# Minibinder mutations against RNA exonuclease 4

Target, RNA exonuclease 4 from Protostomia (possibly a single domain): MHARKQTHTYTHTCIHTNKHTHAHRITKVLGMDCEMVGVGRHGADSILARVSLVNQYGQCIYDKFVKPTERVTDYRTNVSGVRPCHLEKGSDFKQVQREVYDLIKDKILVGHAIEHDLKVLFLDHPRKMIRDTSRFKPFRAVTGGG

Starting binder, 82 residues: MSFLEKLFEEALSYELSEEKKKKYREIYELFKAQGLEDELRMVLYVGLKGTKEERKNLRKIVSGQPLLSQFLGIDEYREKQQ

Predicted starting complex, target first:
């Protein structure tokens, strides 16, 4: 009886691990993008509606819609792609915050305007681990000359 | 030769115009000199070898820097050249 139970347990565990828990590899460099919706009067304030992370190969490792913590007054669908139905099925904000924190801890983050993304997540991240593509200001290449 | 250097040489090996090759080299050298090799590696890899969905994902990530976004179109350009 003991050996039969062990065999069953091992087989069941291997099947579940292979089929349901594997995401793409979490790399040391991650891309992060957030979508926001408007709250408050005239949708002037922003709250988190979706957060996505990709690894250094562009593979999605995290993508969740987030249940709003305030009444949405502007879904901003034309730019956010967020619709009411997405948020009705969204994950709990605190759960998303915790999961994202665990994924990005000690990682280099690449993205557009990441300070805004971190603000709506209520997370902090070491400045030297942030690669904000909106803040890169290279010397303008000399047009027609070098 | 580093992995990043191999990716860049592969990008230049496709039949891009001489003007586009020159621009790609300027961007590559600028970002490398600024210590942004991780960003270069991501966009070169995904532009050369990524799926359509992976390129779409990364395009959002680098949307604030049009210079990097240019590498994400390499695979589409090659497909039209064939």
């Amino acid at each position: 009886m003991h050996a039969r139970k062990q065999t069953h347990t091992y087989t069941h565990t291997c099947i579940h691990t292979n089929k349901h828990t594997h995401a793409h590899r979490i790399t040391k460099v991650l891309g992060m993008d957030c979508e926001m919706v408007g709250v408050g009067r005239h949708g002037a304030d922003s709250i988190l509606a979706r957060v996505s992370l990709v690894n250094q190969y562009g593979q999605c490792i995290y993508d969740k819609f987030v249940k709003p913590t305030e009444r949405v007054t502007d879904y901003r669908t034309n730019v956010s792609g967020v619709r009411p139905c997405h948020l009705e099925k969204g994950s709990d904000f605190k759960q998303v915050q915790r999961e994202v924190y665990d994924l990005i801890k000690d990682k280099i983050l690449v993205g557009h305007a990441i300070e805004h993304d971190l603000k709506v997540l209520f997370l902090d991240h070491p400045r030297k681990m942030i690669r904000d593509t909106s803040r890169f200001k290279p010397f303008r290449a000399v047009t027609g000359g070098g | 030769m580093s992995f990043l250097e191999k990716l860049f040489e592969e990008a230049l090996s496709y039949e891009l115009s001489e003007e586009k090759k020159k621009k790609y080299r300027e961007i590559y050298e600028l970002f490398k000199a600024q210590g942004l090799e991780d960003e270069l590696r991501m966009v070169l890899y995904v532009g050369l070898k990524g799926t359509k969905e992976e390129r779409k994902n990364l395009r959002k990530i680098v949307s604030g820097q049009p210079l990097l976004s240019q590498f994400l179109g390499i695979d589409e350009y090659r497909e039209k050249q064939q």

The binder's third and fourth helices lie against target strands bearing V29, D33, V54 and V110, and against the target's Q56–Q59 loop. Its second helix reaches target F136, and a binder loop passes target H112 and T133.

None of these binders has been made or assayed, so all structures and binding effects are predictions. Each design adds mutations to the incumbent, the best binder so far, and is compared with it.

## Design 1: E26K and Q65E

Binder E26 grazes target A141, and binder Q65 rests on target T133 and F136. Predicted affinity decreases. K26 only brushes target V142, while E65 keeps T133 but trades F136 for F139. Either charge change could be responsible.

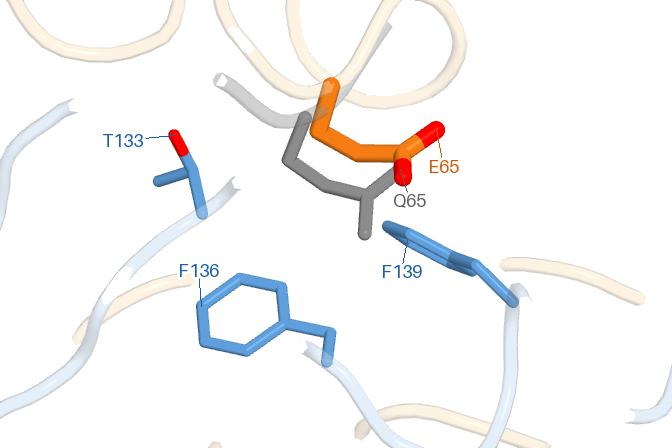
Q65E near target T133, F136 and F139, with the old binder overlaid on the new pose (old side chain gray, new orange, target blue). Each close-up shows one of several predicted models, with close polar atoms joined by dashes; some don't hold up in repeat predictions, and the text doesn't count them.

## Design 2: G64N and Q65M

The backbone of binder G64 hydrogen-bonds to target H112, next to Q65 on target T133 and F136. The pair is strongly disfavored by the calculation. No reliable pose emerges, so contacts cannot show which loop mutation matters.

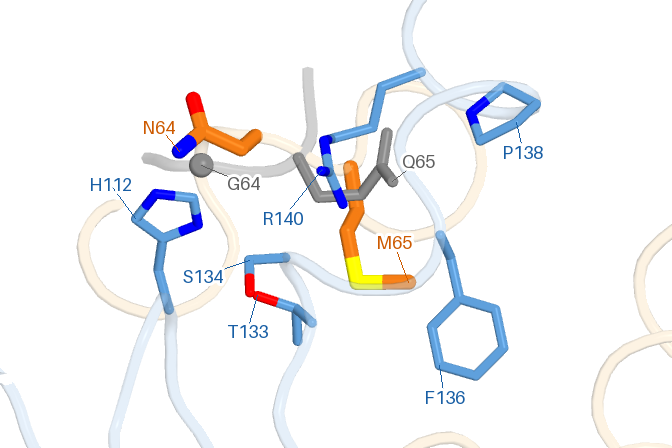
G64N and Q65M with target H112, T133, S134 and F136.

## Design 3: D38E and E54D

Binder D38 touches target V29, and binder E54 lies against target G58 and Q59. The predicted effect is negative. E38 still meets V29, but D54 loses Q59, suggesting that aspartate is too short here.

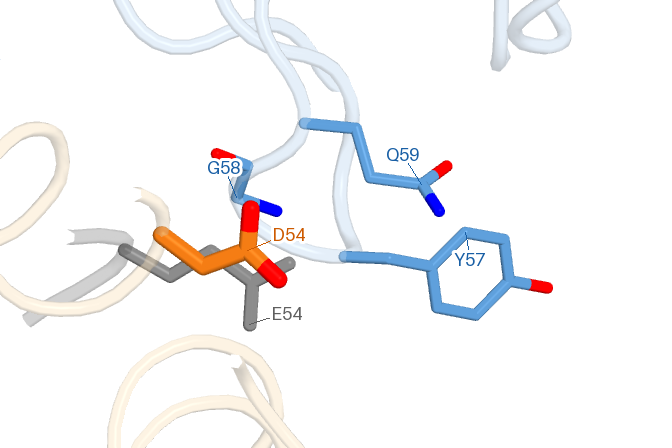
E54D beside target Y57, G58 and Q59.

## Design 4: G64S and Q65M

Serine replaces the glycine bonded to target H112, and methionine again replaces the glutamine on target T133 and F136. This is expected to hurt badly, and the binder cannot be placed with confidence. Q65M, shared with design 2, is a suspect.

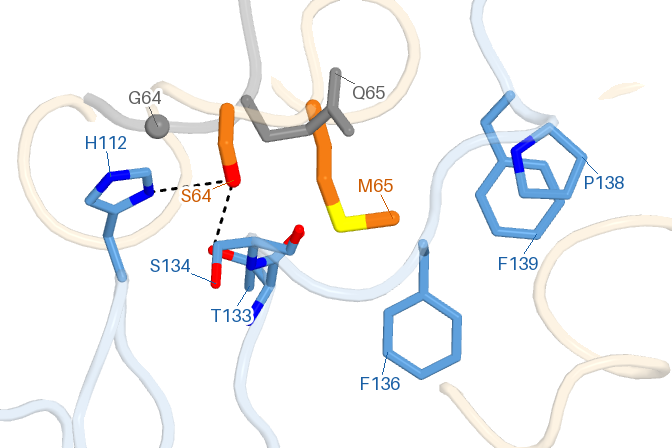
G64S and Q65M near target H112, T133, S134 and F136.

## Design 5: L30F and G64S

Binder L30 just reaches target F139, and G64 has its backbone bond to target H112. Predicted affinity is essentially unchanged, and the incumbent stays. F30 settles on F139, while S64 hydrogen-bonds to H112 and to target T133 and S134, yet these contacts bring no net gain. Serine seems tolerable here, which points further toward Q65M in design 4.

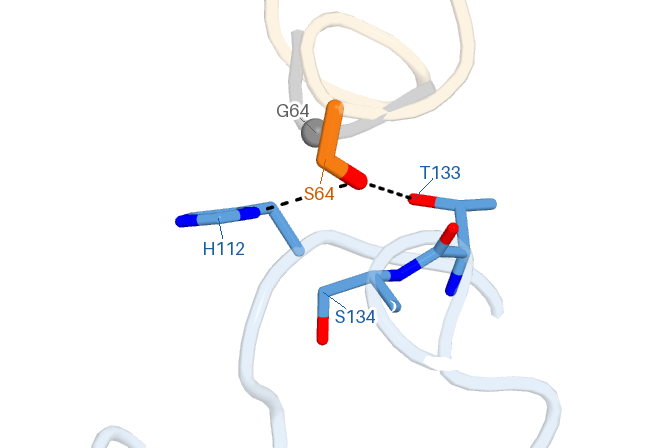
G64S among target H112, T133 and S134.

## Design 6: E26Q and F31H

Binder E26 lightly touches target A141, and binder F31 sits against target F136. The mutations are expected to reduce affinity, even though binder K60 gains a salt bridge to target E35. Q26 has no lasting contact. H31 stays on F136, but its more polar ring may be a poorer partner for phenylalanine.

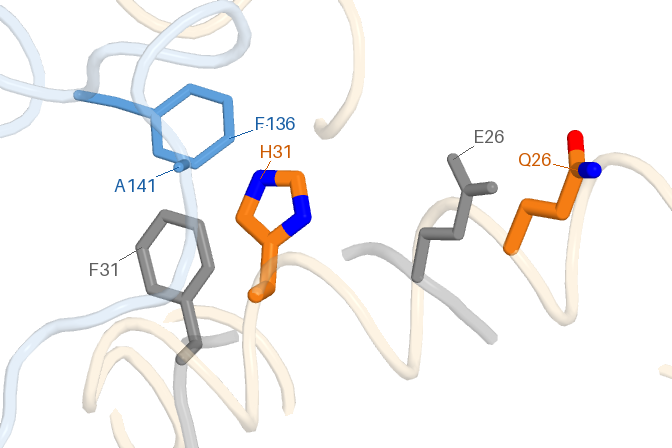
F31H and E26Q with target F136 and A141.

## Design 7: L36F and K60R

Binder L36, in helix 3, contacts target F136. Binder K60, in helix 4, sits near the like-charged target R50. Predicted affinity increases sharply, and this design becomes the incumbent.

The pose shifts. F36 spreads across target D132, R135 and F136. R60 remains near R50 but forms a salt bridge with target D33 and a hydrogen bond with target S52. Binder Q34 and E54 gain hydrogen bonds to the target's K137 backbone and Q59, respectively, while binder I61 gives up target V110 and H112. The broader ring and arginine's larger set of hydrogen-bond donors both plausibly contribute, but their shares cannot be separated.

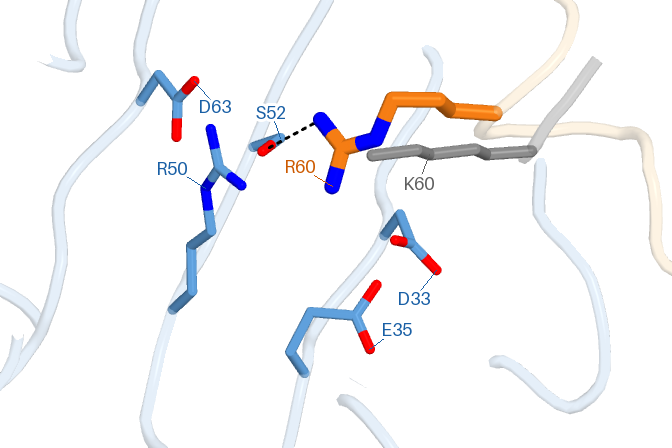
K60R with target D33, E35, R50, S52 and D63.

## Design 8: Q34H and E54D

Binder Q34 lies on target F136 and K137, bonding to the K137 backbone. Binder E54 touches target G58 and bonds to Q59. The predicted effect is strongly negative. H34 keeps only F136 and D54 only G58, and binder R60 loses its bond to target S52. Both replacements probably lack the reach for the original hydrogen bonds.

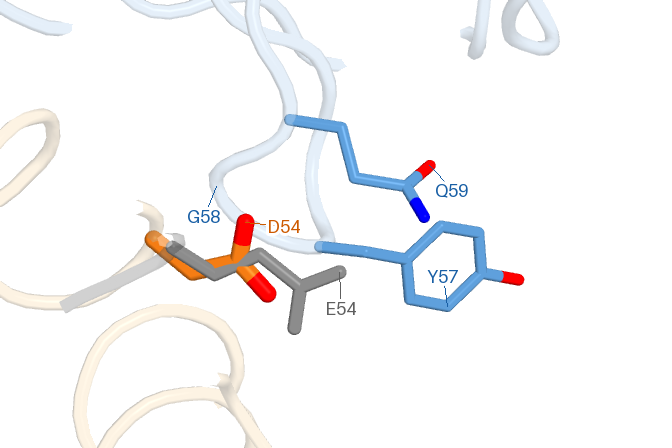
E54D next to target Y57, G58 and Q59.

## Design 9: M42L and Q65F

Binder M42 nestles against target Q56 and V110, while Q65 touches target T133 and bonds to its backbone. The calculation heavily disfavors the pair and finds no dependable pose. Branched leucine may fit less well than flexible methionine, and phenylalanine has no polar group to offer T133.

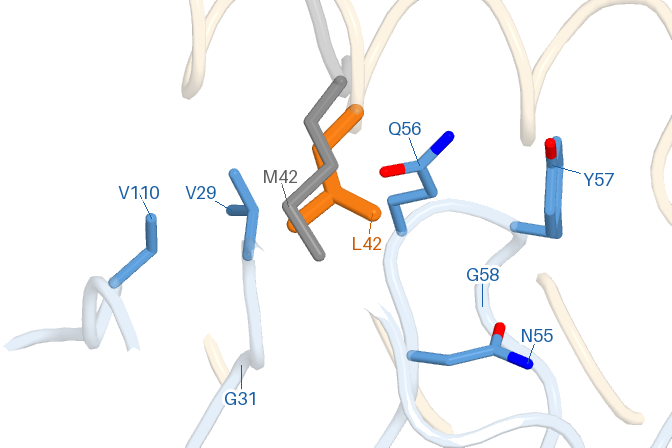
M42L near target V29, Q56 and V110.

## Design 10: V46I and I61F

Binder V46 meets target Y57, and binder I61 fits against target G31, M32, D33 and V54. A large loss of affinity is predicted, with the placement left uncertain. Both side chains grow, and a ring at position 61 may be too bulky so close to the target's strands.

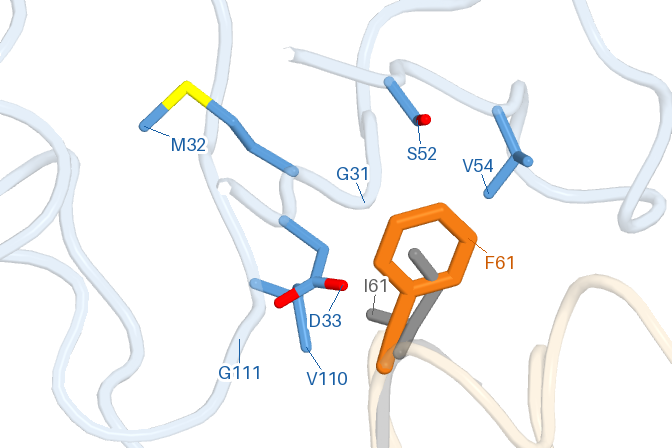
I61F over target G31, M32, D33 and V54.

## Design 11: L30W and M42T

Binder L30 now contacts target F136 and P138 through R140, and M42 contacts target Q56 and V110. These mutations are expected to hurt considerably. With no trustworthy pose, one can only infer that tryptophan crowds the loop or that threonine leaves methionine's space unfilled.

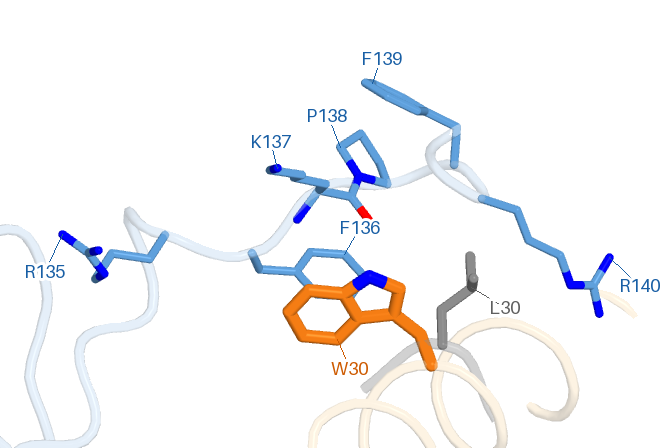
L30W by target F136, P138, F139 and R140, with the variant overlaid on the incumbent's pose.

## Design 12: D38F and I61L

Binder D38 touches target V29 and forms a salt bridge with target R131, while I61 covers target G31 through D33 and V54. Predicted affinity decreases steeply, and no clear binding mode remains. Phenylalanine cannot form the salt bridge, and leucine's different branching may also fit poorly.

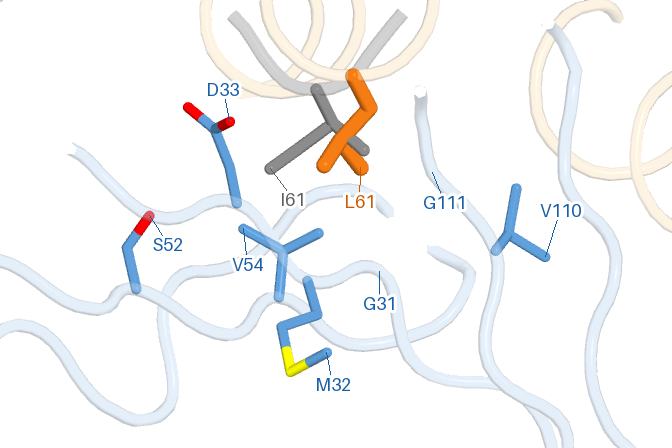
I61L against target G31, M32, D33 and V54.

## Design 13: D38E and E39N

Binder D38 has its contact with target V29 and its salt bridge to R131. Its neighbor E39 leans on target V110 and R131. The pair is favored by the calculation and joins L36F and K60R in the new incumbent.

The longer E38 keeps the salt bridge and lies along target V29, I108 and R131. N39 retains V110 and hydrogen-bonds to the R131 backbone, for which its amide supplies a donor that glutamate lacks. Binder F36 adds target R131 and T133, although Q65 loses its bond to T133. The likely advantage is that one residue engages R131's charge and the other its backbone. D38E also appears in the disfavored design 3, so it cannot take the credit alone.

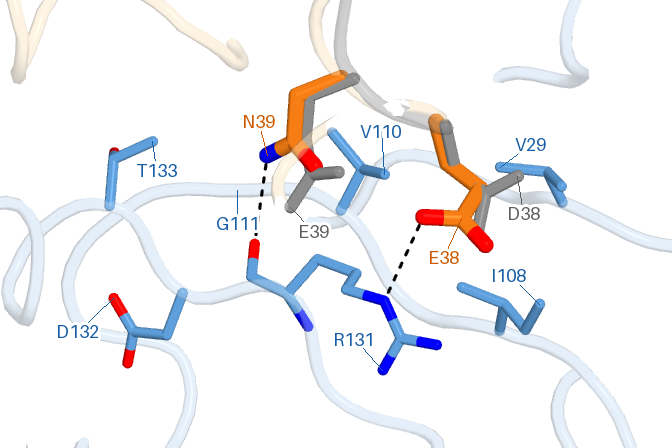
D38E and E39N with target V29, I108, V110 and R131.

## Design 14: M42Y and E54T

Binder M42 now touches target V29, Q56 and V110, and E54 holds target G58 and Q59. The mutations are expected to reduce affinity greatly, and the model settles on no convincing pose. Tyrosine may overfill the site, and threonine is probably too short to bond to Q59.

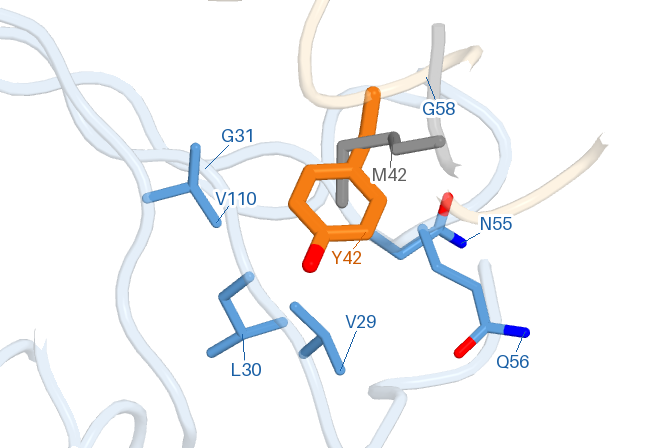
M42Y amid target V29, Q56 and V110.

## Design 15: E38V and E54Q

These mutations remove two binder carboxylates, one paired with target R131 and one bonded to target Q59. Predicted affinity falls a long way, and the pose is unresolved. Valine forfeits the salt bridge. Glutamine keeps glutamate's length, but this pairing cannot show whether length is enough at position 54.

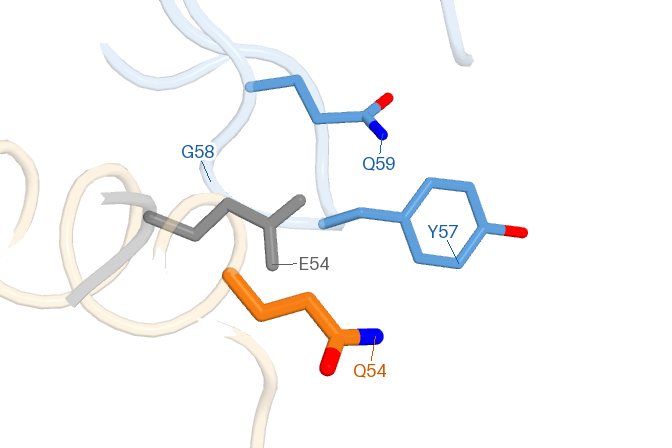
E54Q by target Y57, G58 and Q59, with the variant superposed on the incumbent's pose.

## Design 16: M42E and V46I

Binder M42 rests on target V29, Q56 and V110, with V46 on target Y57 a helical turn away. The predicted effect is large and negative, without a credible pose. A charge between two target valines is probably costly, though V46I, also present in design 10, may share the blame.

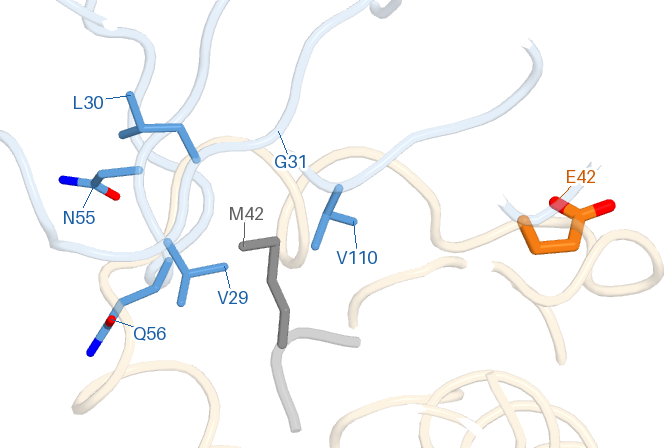
M42E near target V29, Q56 and V110, with the variant overlaid on the incumbent's pose.

## Design 17: R41S and L58V

Binder R41 makes no persistent target contact, and binder L58 only skims target V54. The calculation strongly disfavors the change. S41 stays clear of the target and V58 grazes target G58. Binder M42 loses target V29, while binder N57 and I61 regain target V54 and V110, respectively. These small shifts do not explain the result, though serine and valine both suit helices less well than the residues they replace.

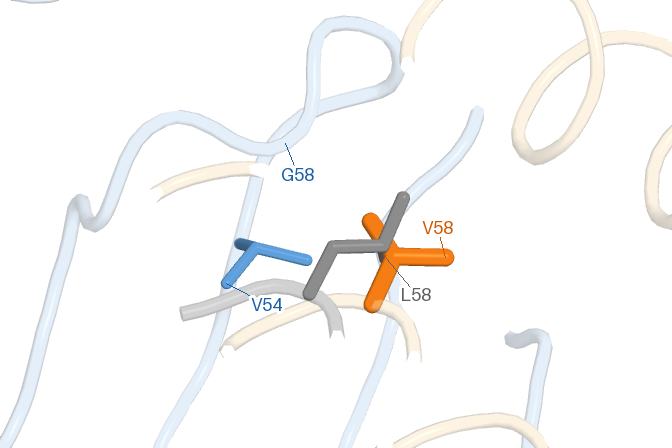
L58V near target V54 and G58.

## Design 18: E38T and N39D

Binder E38 spans target V29, I108 and R131, while N39 touches target V110 and bonds to the R131 backbone. Predicted affinity decreases markedly. T38 reaches only V29, and D39 touches V110 and R131 without the hydrogen bond. Binder Q34 also loses target K137. Moving the acid along by one residue apparently replaces neither the salt bridge nor the amide donor.

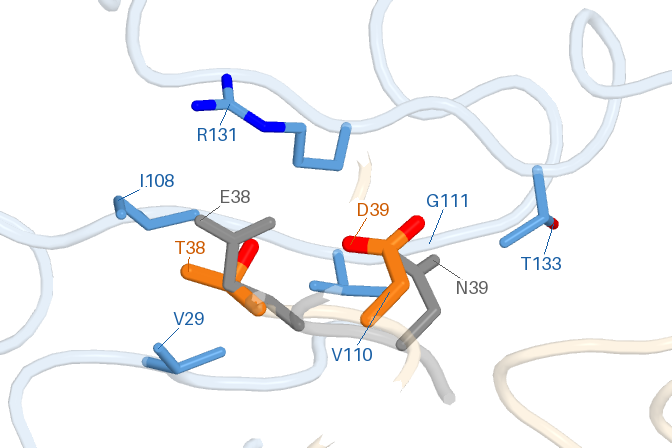
E38T and N39D with target V29, I108, V110 and R131.

## Design 19: F31N and R60E

Binder F31 contacts target F136. In the incumbent, R60 forms salt bridges with target D33 and E35 and bonds to S52. The pair is expected to hurt severely, and no pose is well supported. Asparagine removes the aromatic contact, and glutamate would likely be repelled by the target's acids, despite the nearby R50.

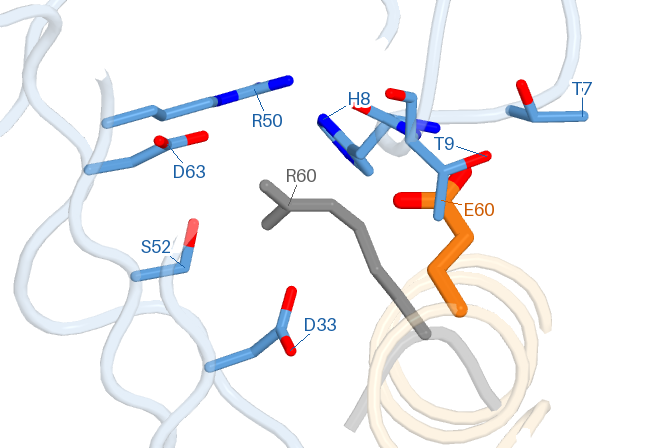
R60E near target D33, R50 and S52, with the variant superposed on the incumbent's pose.

## The final binder

Design 13 is the best overall, carrying L36F, D38E, E39N and K60R. Its interface is modelled with confidence, and its predicted affinity is far above that of the starting binder.

Final sequence: MSFLEKLFEEALSYELSEEKKKKYREIYELFKAQGFEENLRMVLYVGLKGTKEERKNLRRIVSGQPLLSQFLGIDEYREKQQ

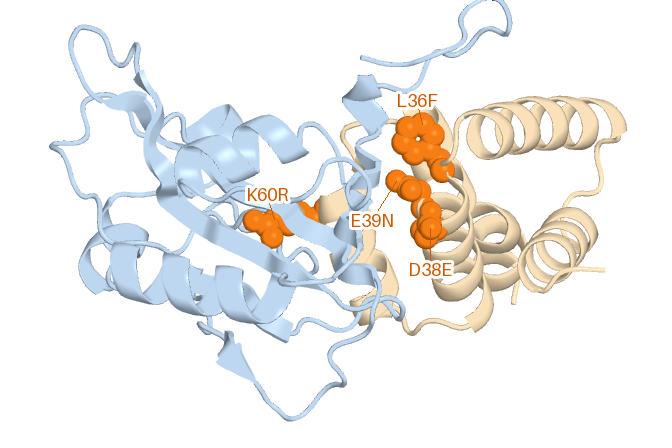
The final complex, with the target pale blue, the binder pale orange and side chains that differ from the start as orange spheres.

## What this target wants

Because mutations come in pairs, preferences at single positions are inferences. The predictions favor a hydrophobic cluster around target F136, built from binder L30, F31 and an aromatic residue at 36. Along the target's strands, they favor flexible methionine at binder position 42 and isoleucine at 61, with binder Y45 and V46 resting on target Y57.

The favored polar residues have the reach and chemistry for particular partners: binder R60 for target D33, E35 and S52, binder E38 and N39 for the side chain and backbone of target R131, binder Q34 for the target's K137 backbone, and binder E54 for target Q59. Glutamine is the safest choice at binder position 65, beside target T133.

The calculations argue against shortening the binder's side chain at 54, removing the acid at 38, reversing the charge at 60, making 31 polar or putting a hydrophobic residue at 65. Every design that replaces binder M42 or I61 is strongly disfavored, even with leucine. Added contacts alone do not ensure better predicted binding, and residues with little target contact are not necessarily free to change.